Q: The target is a TusA family sulfurtransferase from a Chlorobiaceae bacterium.

Target sequence: MKKQLQYTVNRIDLRGVTCPVNAVRVKQAVVALGDDELVEVILDAGESLIQAVRSINDAGFRIISSEQLDNAVAIIVGKARKIEGVG

Starting minibinder: SSSLSISASLMRDFDRMTSKMSPPEREMMRKVFEEVIERAERGEYEDVFDRAMRIFERYLRKNGFDPKDPKMRAAFGELLLAVIIYLDEQ

Co-folded model of the target and the binder:
Amino acid sequence: MKKQLQYTVNRIDLRGVTCPVNAVRVKQAVVALGDDELVEVILDAGESLIQAVRSINDAGFRIISSEQLDNAVAIIVGKARKIEGVG
Amino acid sequence: SSSLSISASLMRDFDRMTSKMSPPEREMMRKVFEEVIERAERGEYEDVFDRAMRIFERYLRKNGFDPKDPKMRAAFGELLLAVIIYLDEQ
């Protein structure tokens, strides 16, 4: 019986990191994940967030959740697509 | 039968993210948000990022705002994120 258990295994603070380096760093962090692993990434609001979301979406990764912080946004990102499971 | 509760959650996110905008700015961003979601719910989202960005830019230009305004782009980024998460859960 397989169970999908997803755990945040790292937290990467990219506030103050400019585009496109921040988006590259996000992509690299997600690529390094196992299928059940998640990473929390903190990004400046605005262009940093927009470009990171574009990069994540283009790569086919999943954005699981988000939290607004002061002048920043924390996102939880995973590699694996959601698979229709046993209900 | 549960889509209303999901939409209510998205509207709370919208309200929070636009709370410091003027009423005209909020109304414009509401129309952007509604059109993005409406198209997504009709299955028109192979290019969700690009389509949402073009809708956003169209509404800003139509209403005399600069599409590159940092305040508006910051709000749009957060709204785009909320939409993507919502769609992933459908």

A: Every structure and binding change here is computed, not measured.

Q: The first trial puts methionine in place of the binder's Glu25 and glutamine in place of Glu89. Is that predicted to hurt binding?

A: No, it helps, and this becomes the running best. Neither position, in helices 2 and 4 respectively, holds a steady target contact before or after. Elsewhere, binder Leu80 gains target Ile50 and binder Leu81 trades Ser66 for Val53, but the contacts don't clearly explain the gain.

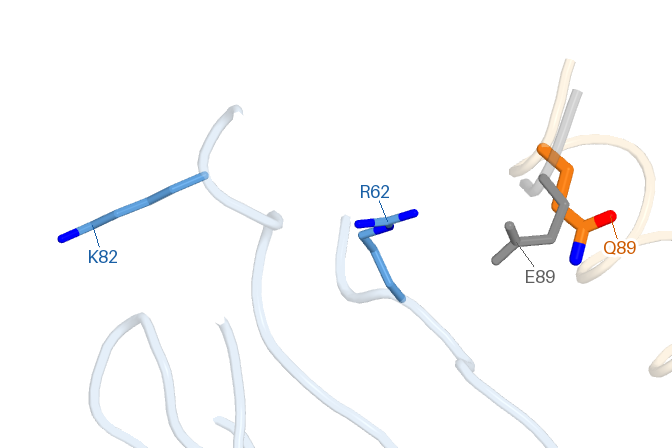
Glutamine in place of Glu89 near target Arg62 and Lys82, with the old side chain gray, the new orange and target residues blue. These views use one predicted model apiece and draw its polar contacts as dashes; some don't hold up in repeat predictions, and the text doesn't count them.

Q: Does lysine in place of Asp47, with valine in place of Ile85, give poorer predicted binding than the running best?

A: Yes. Loop position 47 stays off the target. On helix 4, Ile85 rests against target Ile63 and Ser65, while the shorter valine trades Ile63 for Ile64. Binder Phe76 and Leu80 also lose target Ile50, so looser hydrophobic packing may be responsible.

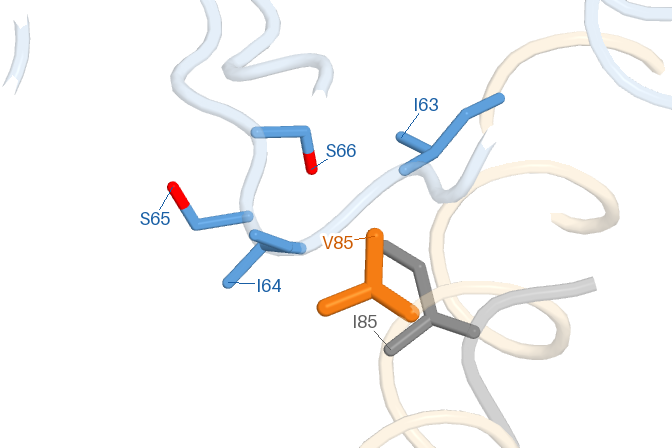
Valine in place of Ile85, with target Ile63, Ile64 and Ser65.

Q: How would you label alanine in place of Ile85 with glutamate in place of Asp88?

A: Strongly detrimental, with no reliable binding arrangement predicted. Alanine removes most of the side chain covering target Ile63. Glutamate keeps the charge that pairs Asp88 with target Arg62, but its extra length may spoil the geometry. Either could be responsible.

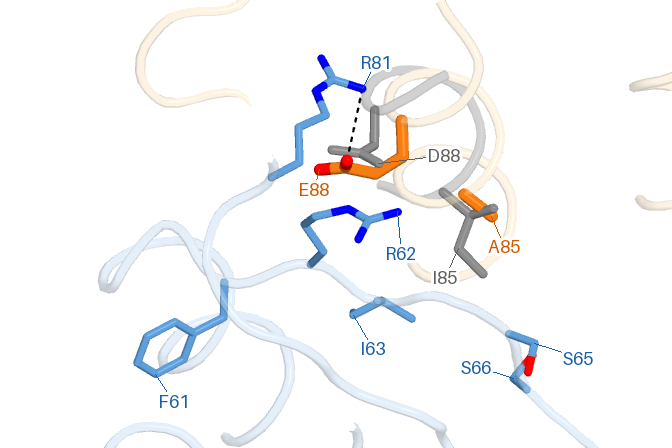
Alanine in place of Ile85 and glutamate in place of Asp88, with target Arg62, Ile63 and Ser65.

Q: What do phenylalanine in place of Arg73 and proline in place of Leu81 do to the computed favourability of binding?

A: It falls sharply, and the binder cannot be placed with confidence. Arg73, on helix 4, forms a salt bridge with target Glu47, which phenylalanine cannot. Leu81 nestles among target Leu49, Val53, Ile63 and Ile75, and proline probably both underfills that patch and distorts the helix.

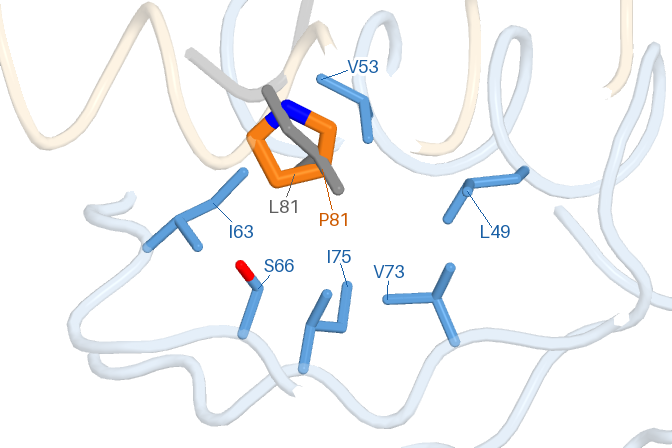
Proline in place of Leu81, with target Leu49, Val53, Ile63 and Ile75.

Q: Should I expect tyrosine in place of Leu81, with glutamate in place of Asp88, to leave binding intact?

A: No, expect it to be much worse, with no trustworthy complex predicted. Tyrosine may be too bulky and polar for leucine's hydrophobic niche, although the longer glutamate opposite target Arg62 is also a suspect.

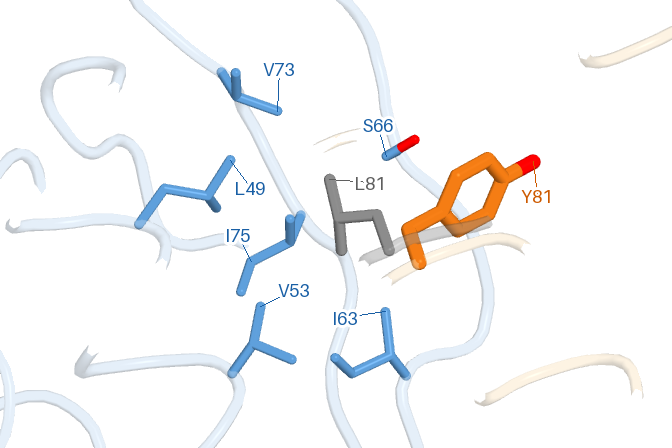
Tyrosine in place of Leu81, laid onto the earlier design's pose, with target Leu49, Val53, Ile63 and Ile75.

Q: Do methionine in place of Phe49 and proline in place of Glu78 reduce predicted affinity?

A: Yes. Phe49, on helix 3, lies across target Val53, Arg54 and Asn57, and methionine loses Asn57. Proline touches target Leu49, Gln68 and Val73 but gives up Glu78's hydrogen bond to Gln68. It may also strain helix 4.

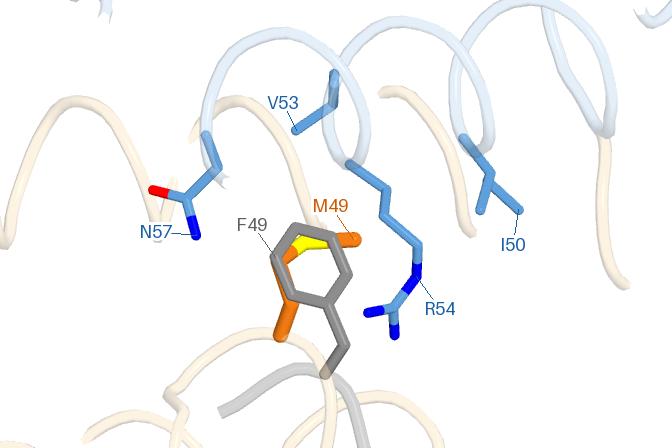
Methionine in place of Phe49, with target Val53, Arg54 and Asn57.

Q: Before I order alanine in place of both Leu4 and Gly77, is that predicted to hurt?

A: Yes, binding suffers. Position 4, in helix 1, stays clear of the target. Gly77 only grazes target Leu49 and Ile50, while alanine presses against both. Binder Phe76 and Leu80 lose Ile50, suggesting that even a methyl group here displaces neighbouring contacts.

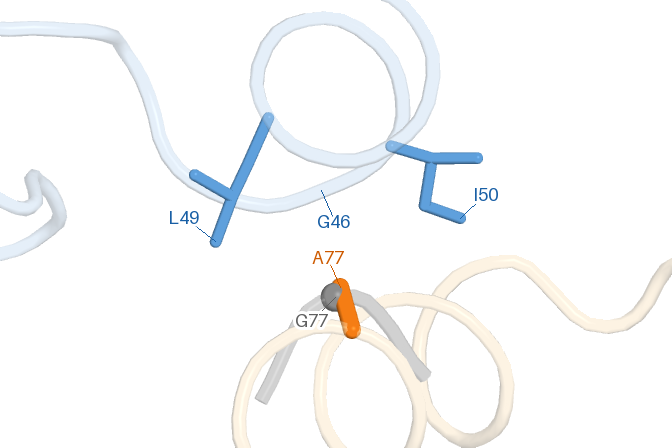
Alanine in place of Gly77, with target Gly46, Leu49 and Ile50.

Q: My colleague expects weaker binding from glycine in place of Asp50 with alanine in place of Leu80. Do the predictions agree?

A: Yes, far weaker. Position 50 only brushes target Arg54 either way, though glycine may destabilise helix 3. Alanine loses Leu80's hold on target Ile50, and binder Phe76 lets go too, plausibly leaving that hydrophobic residue poorly covered.

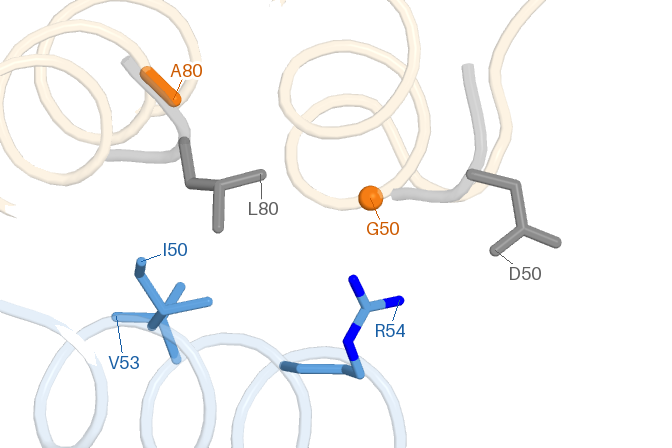
Glycine in place of Asp50 and alanine in place of Leu80, with target Ile50, Val53 and Arg54.

Q: Is alanine in place of Leu80, with isoleucine in place of Leu81, beneficial, detrimental or neutral?

A: Strongly detrimental, by prediction. Alanine again loses target Ile50. Isoleucine keeps target Leu49 and Val53 but misses Ile63 and Ile75. It branches closer to the backbone than leucine, so shape may matter here as much as hydrophobicity.

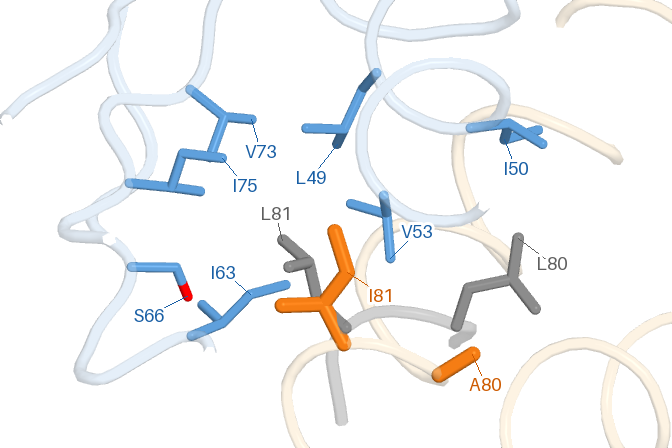
Alanine in place of Leu80 and isoleucine in place of Leu81, with target Ile50, Ile63 and Ile75.

Q: How does modelled binding respond to asparagine in place of Phe49 and tryptophan in place of Leu80?

A: It becomes much less favourable. The small, polar asparagine retains only target Arg54, losing Val53 and Asn57. Tryptophan leaves target Ile50 and merely skims Val53, so its bulk apparently buys no useful packing.

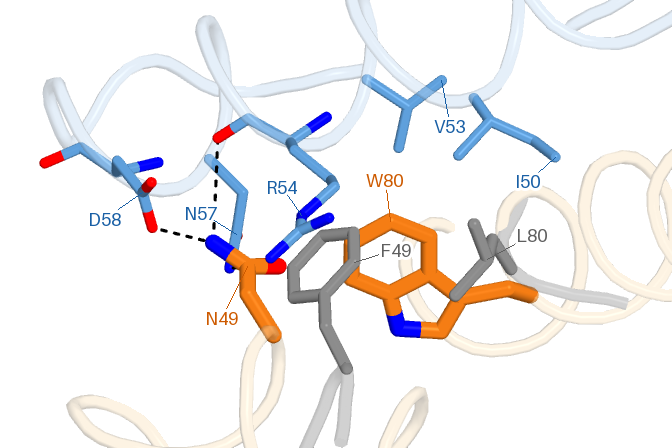
Asparagine in place of Phe49 and tryptophan in place of Leu80, with target Ile50, Val53 and Arg54.

Q: Would glutamine in place of Phe49 and phenylalanine in place of Leu80 change predicted binding?

A: Yes, greatly for the worse. Glutamine also keeps only target Arg54, while phenylalanine shifts from target Ile50 to Val53 and Arg54. Moving the aromatic ring to position 80 does not seem to replace the original pair's fit.

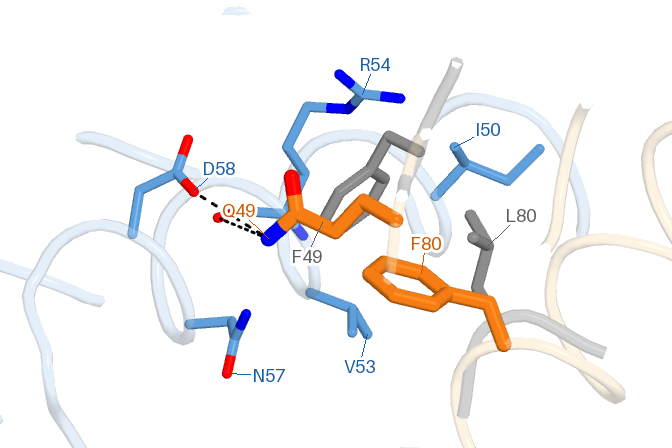
Glutamine in place of Phe49 and phenylalanine in place of Leu80, with target Ile50, Val53 and Arg54.

Q: Do threonine in place of Met17 and tryptophan in place of Arg73 lower computed affinity?

A: Yes, substantially. Threonine, in helix 1, loses a faint contact with target Gln68. Tryptophan preserves Arg73's contact with target Ile50 but cannot form the Glu47 salt bridge, probably the greater cost.

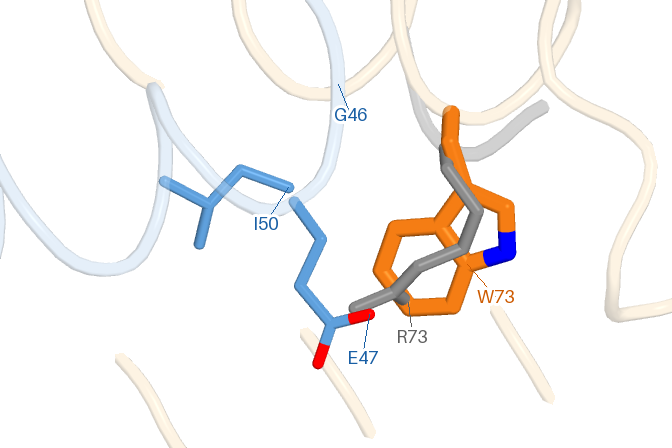
Tryptophan in place of Arg73, with target Glu47 and Ile50.

Q: Is glutamate in place of Met17, with serine in place of Asp50, predicted to hurt binding?

A: Yes. The mutations remove only marginal contacts, with target Gln68 and Arg54 respectively. Binder Phe76 and Leu80 also slip off target Ile50, though the contacts don't reveal why.

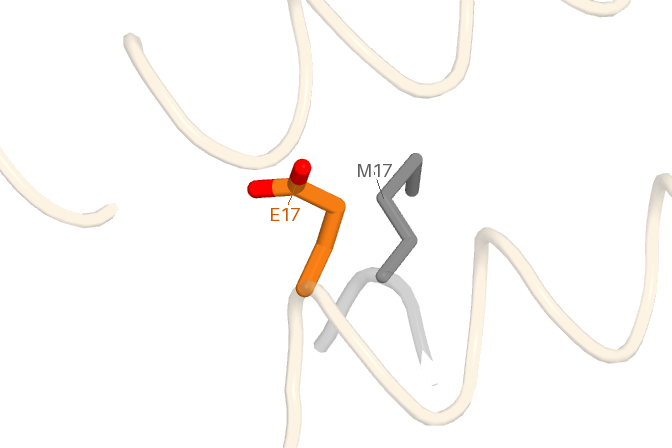
Glutamate in place of Met17, with the old binder laid onto the new pose and no target residue close enough to draw.

Q: Is serine in place of Asp50, with asparagine in place of Ile84, predicted to bind more poorly than the running best?

A: No, more strongly, and both mutations carry forward into the new running best. Serine again drops the faint contact with target Arg54. Ile84, on helix 4, leans on target Asn57 and Ile63, while asparagine keeps Ile63 and hydrogen-bonds to Asn57. Matching amide to amide plausibly helps, although neither mutation appears alone. Binder Phe49 also gains target Ile50, and Leu80 takes over Val53 from Leu81.

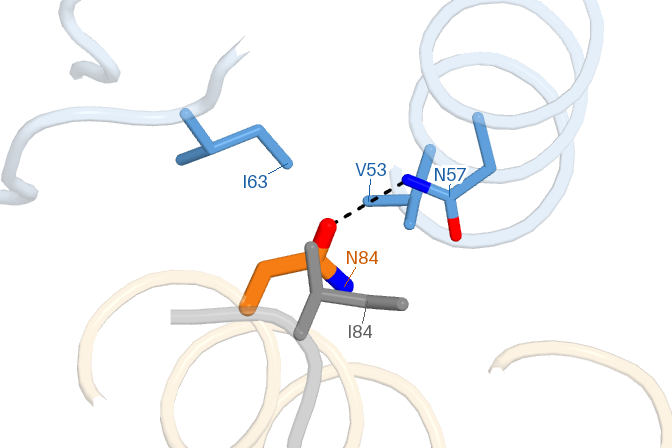
Asparagine in place of Ile84, with target Val53, Asn57 and Ile63.

Q: Which label fits valine in place of Ile85 with asparagine in place of Gln89?

A: Strongly detrimental, the predictions say. Valine again loses target Ile63, and Asn89 gains only a glancing contact with target Ile64. Binder Asp88 gains a hydrogen bond to Ile63's backbone, but Asn84 loses its bond to target Asn57, suggesting that this end of helix 4 sits differently.

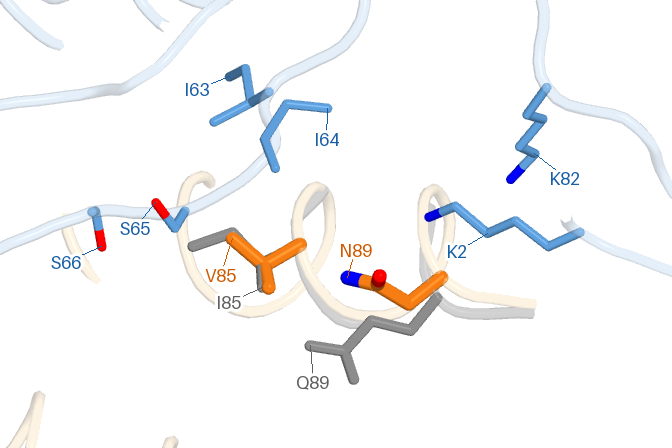
Valine in place of Ile85 and asparagine in place of Gln89, with target Ile63, Ile64 and Ser65.

Q: How do valine in place of Met21 and asparagine in place of Asp88 affect computed binding?

A: It drops steeply. Loop position 21 has no steady target contact either way. In the running best, Asp88 forms salt bridges with target Arg62 and Arg81, plus a backbone hydrogen bond with Arg81. Asparagine, similar in size but neutral, merely rests against Arg62, which points to the lost charge.

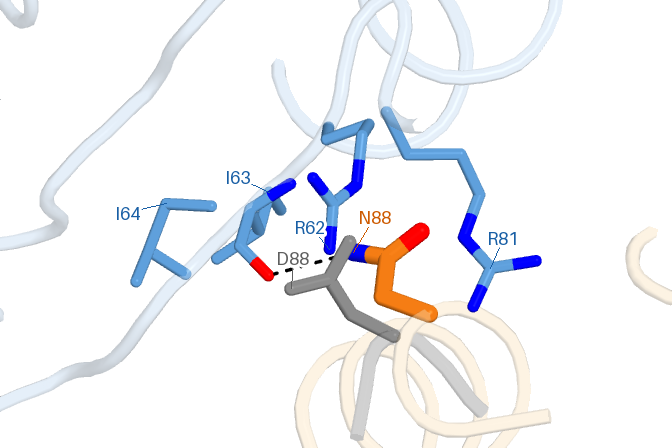
Asparagine in place of Asp88, with target Arg62 and Arg81.

Q: Should I expect lysine in place of Asp47 and asparagine in place of Gln89 to preserve binding?

A: No, expect a large loss. Lys47 stays off the target, and Asn89 just brushes target Ile64. Binder Asp88 again bonds to target Ile63's backbone, this time losing both arginine salt bridges. That new bond accompanies both Asn89 variants, hinting that this mutation redirects its neighbour.

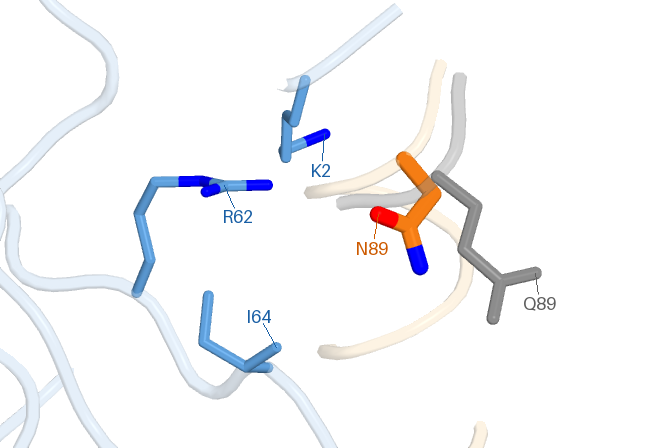
Asparagine in place of Gln89, with target Lys2, Arg62 and Ile64.

Q: Which design is best overall?

A: The one carrying Met25, Ser50, Asn84 and Gln89. It has a confidently modelled interface and is predicted to bind far better than the start.

Final sequence: SSSLSISASLMRDFDRMTSKMSPPMREMMRKVFEEVIERAERGEYEDVFSRAMRIFERYLRKNGFDPKDPKMRAAFGELLLAVNIYLDQQ

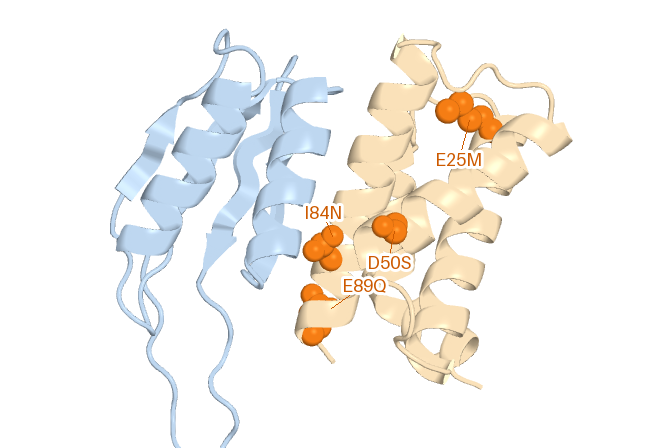
The final complex, with the target pale blue, the binder pale orange and side chains differing from the start as orange spheres.

Q: What does this target want from a binder?

A: The predictions favor a closely fitted hydrophobic centre, supplied mostly by helix 4. Binder Phe49, Phe76 and Leu80 cover target Ile50, with Phe49 and Leu80 also reaching Val53. Leu81 fits among target Leu49, Ile63 and Ile75, and Ile85 covers Ile63 and Ser65. Around that centre they favor matched polar partners: binder Arg73 for target Glu47, Asn84 for Asn57, and Asp88 for Arg62 and Arg81.

Since the mutations come in pairs, individual blame is uncertain. Still, the predictions argue against replacing the ring at binder position 49, shrinking or enlarging Leu80, reshaping Leu81, shortening Ile85 or Gln89, enlarging Gly77, introducing proline into helix 4, and removing the charge at 73 or 88.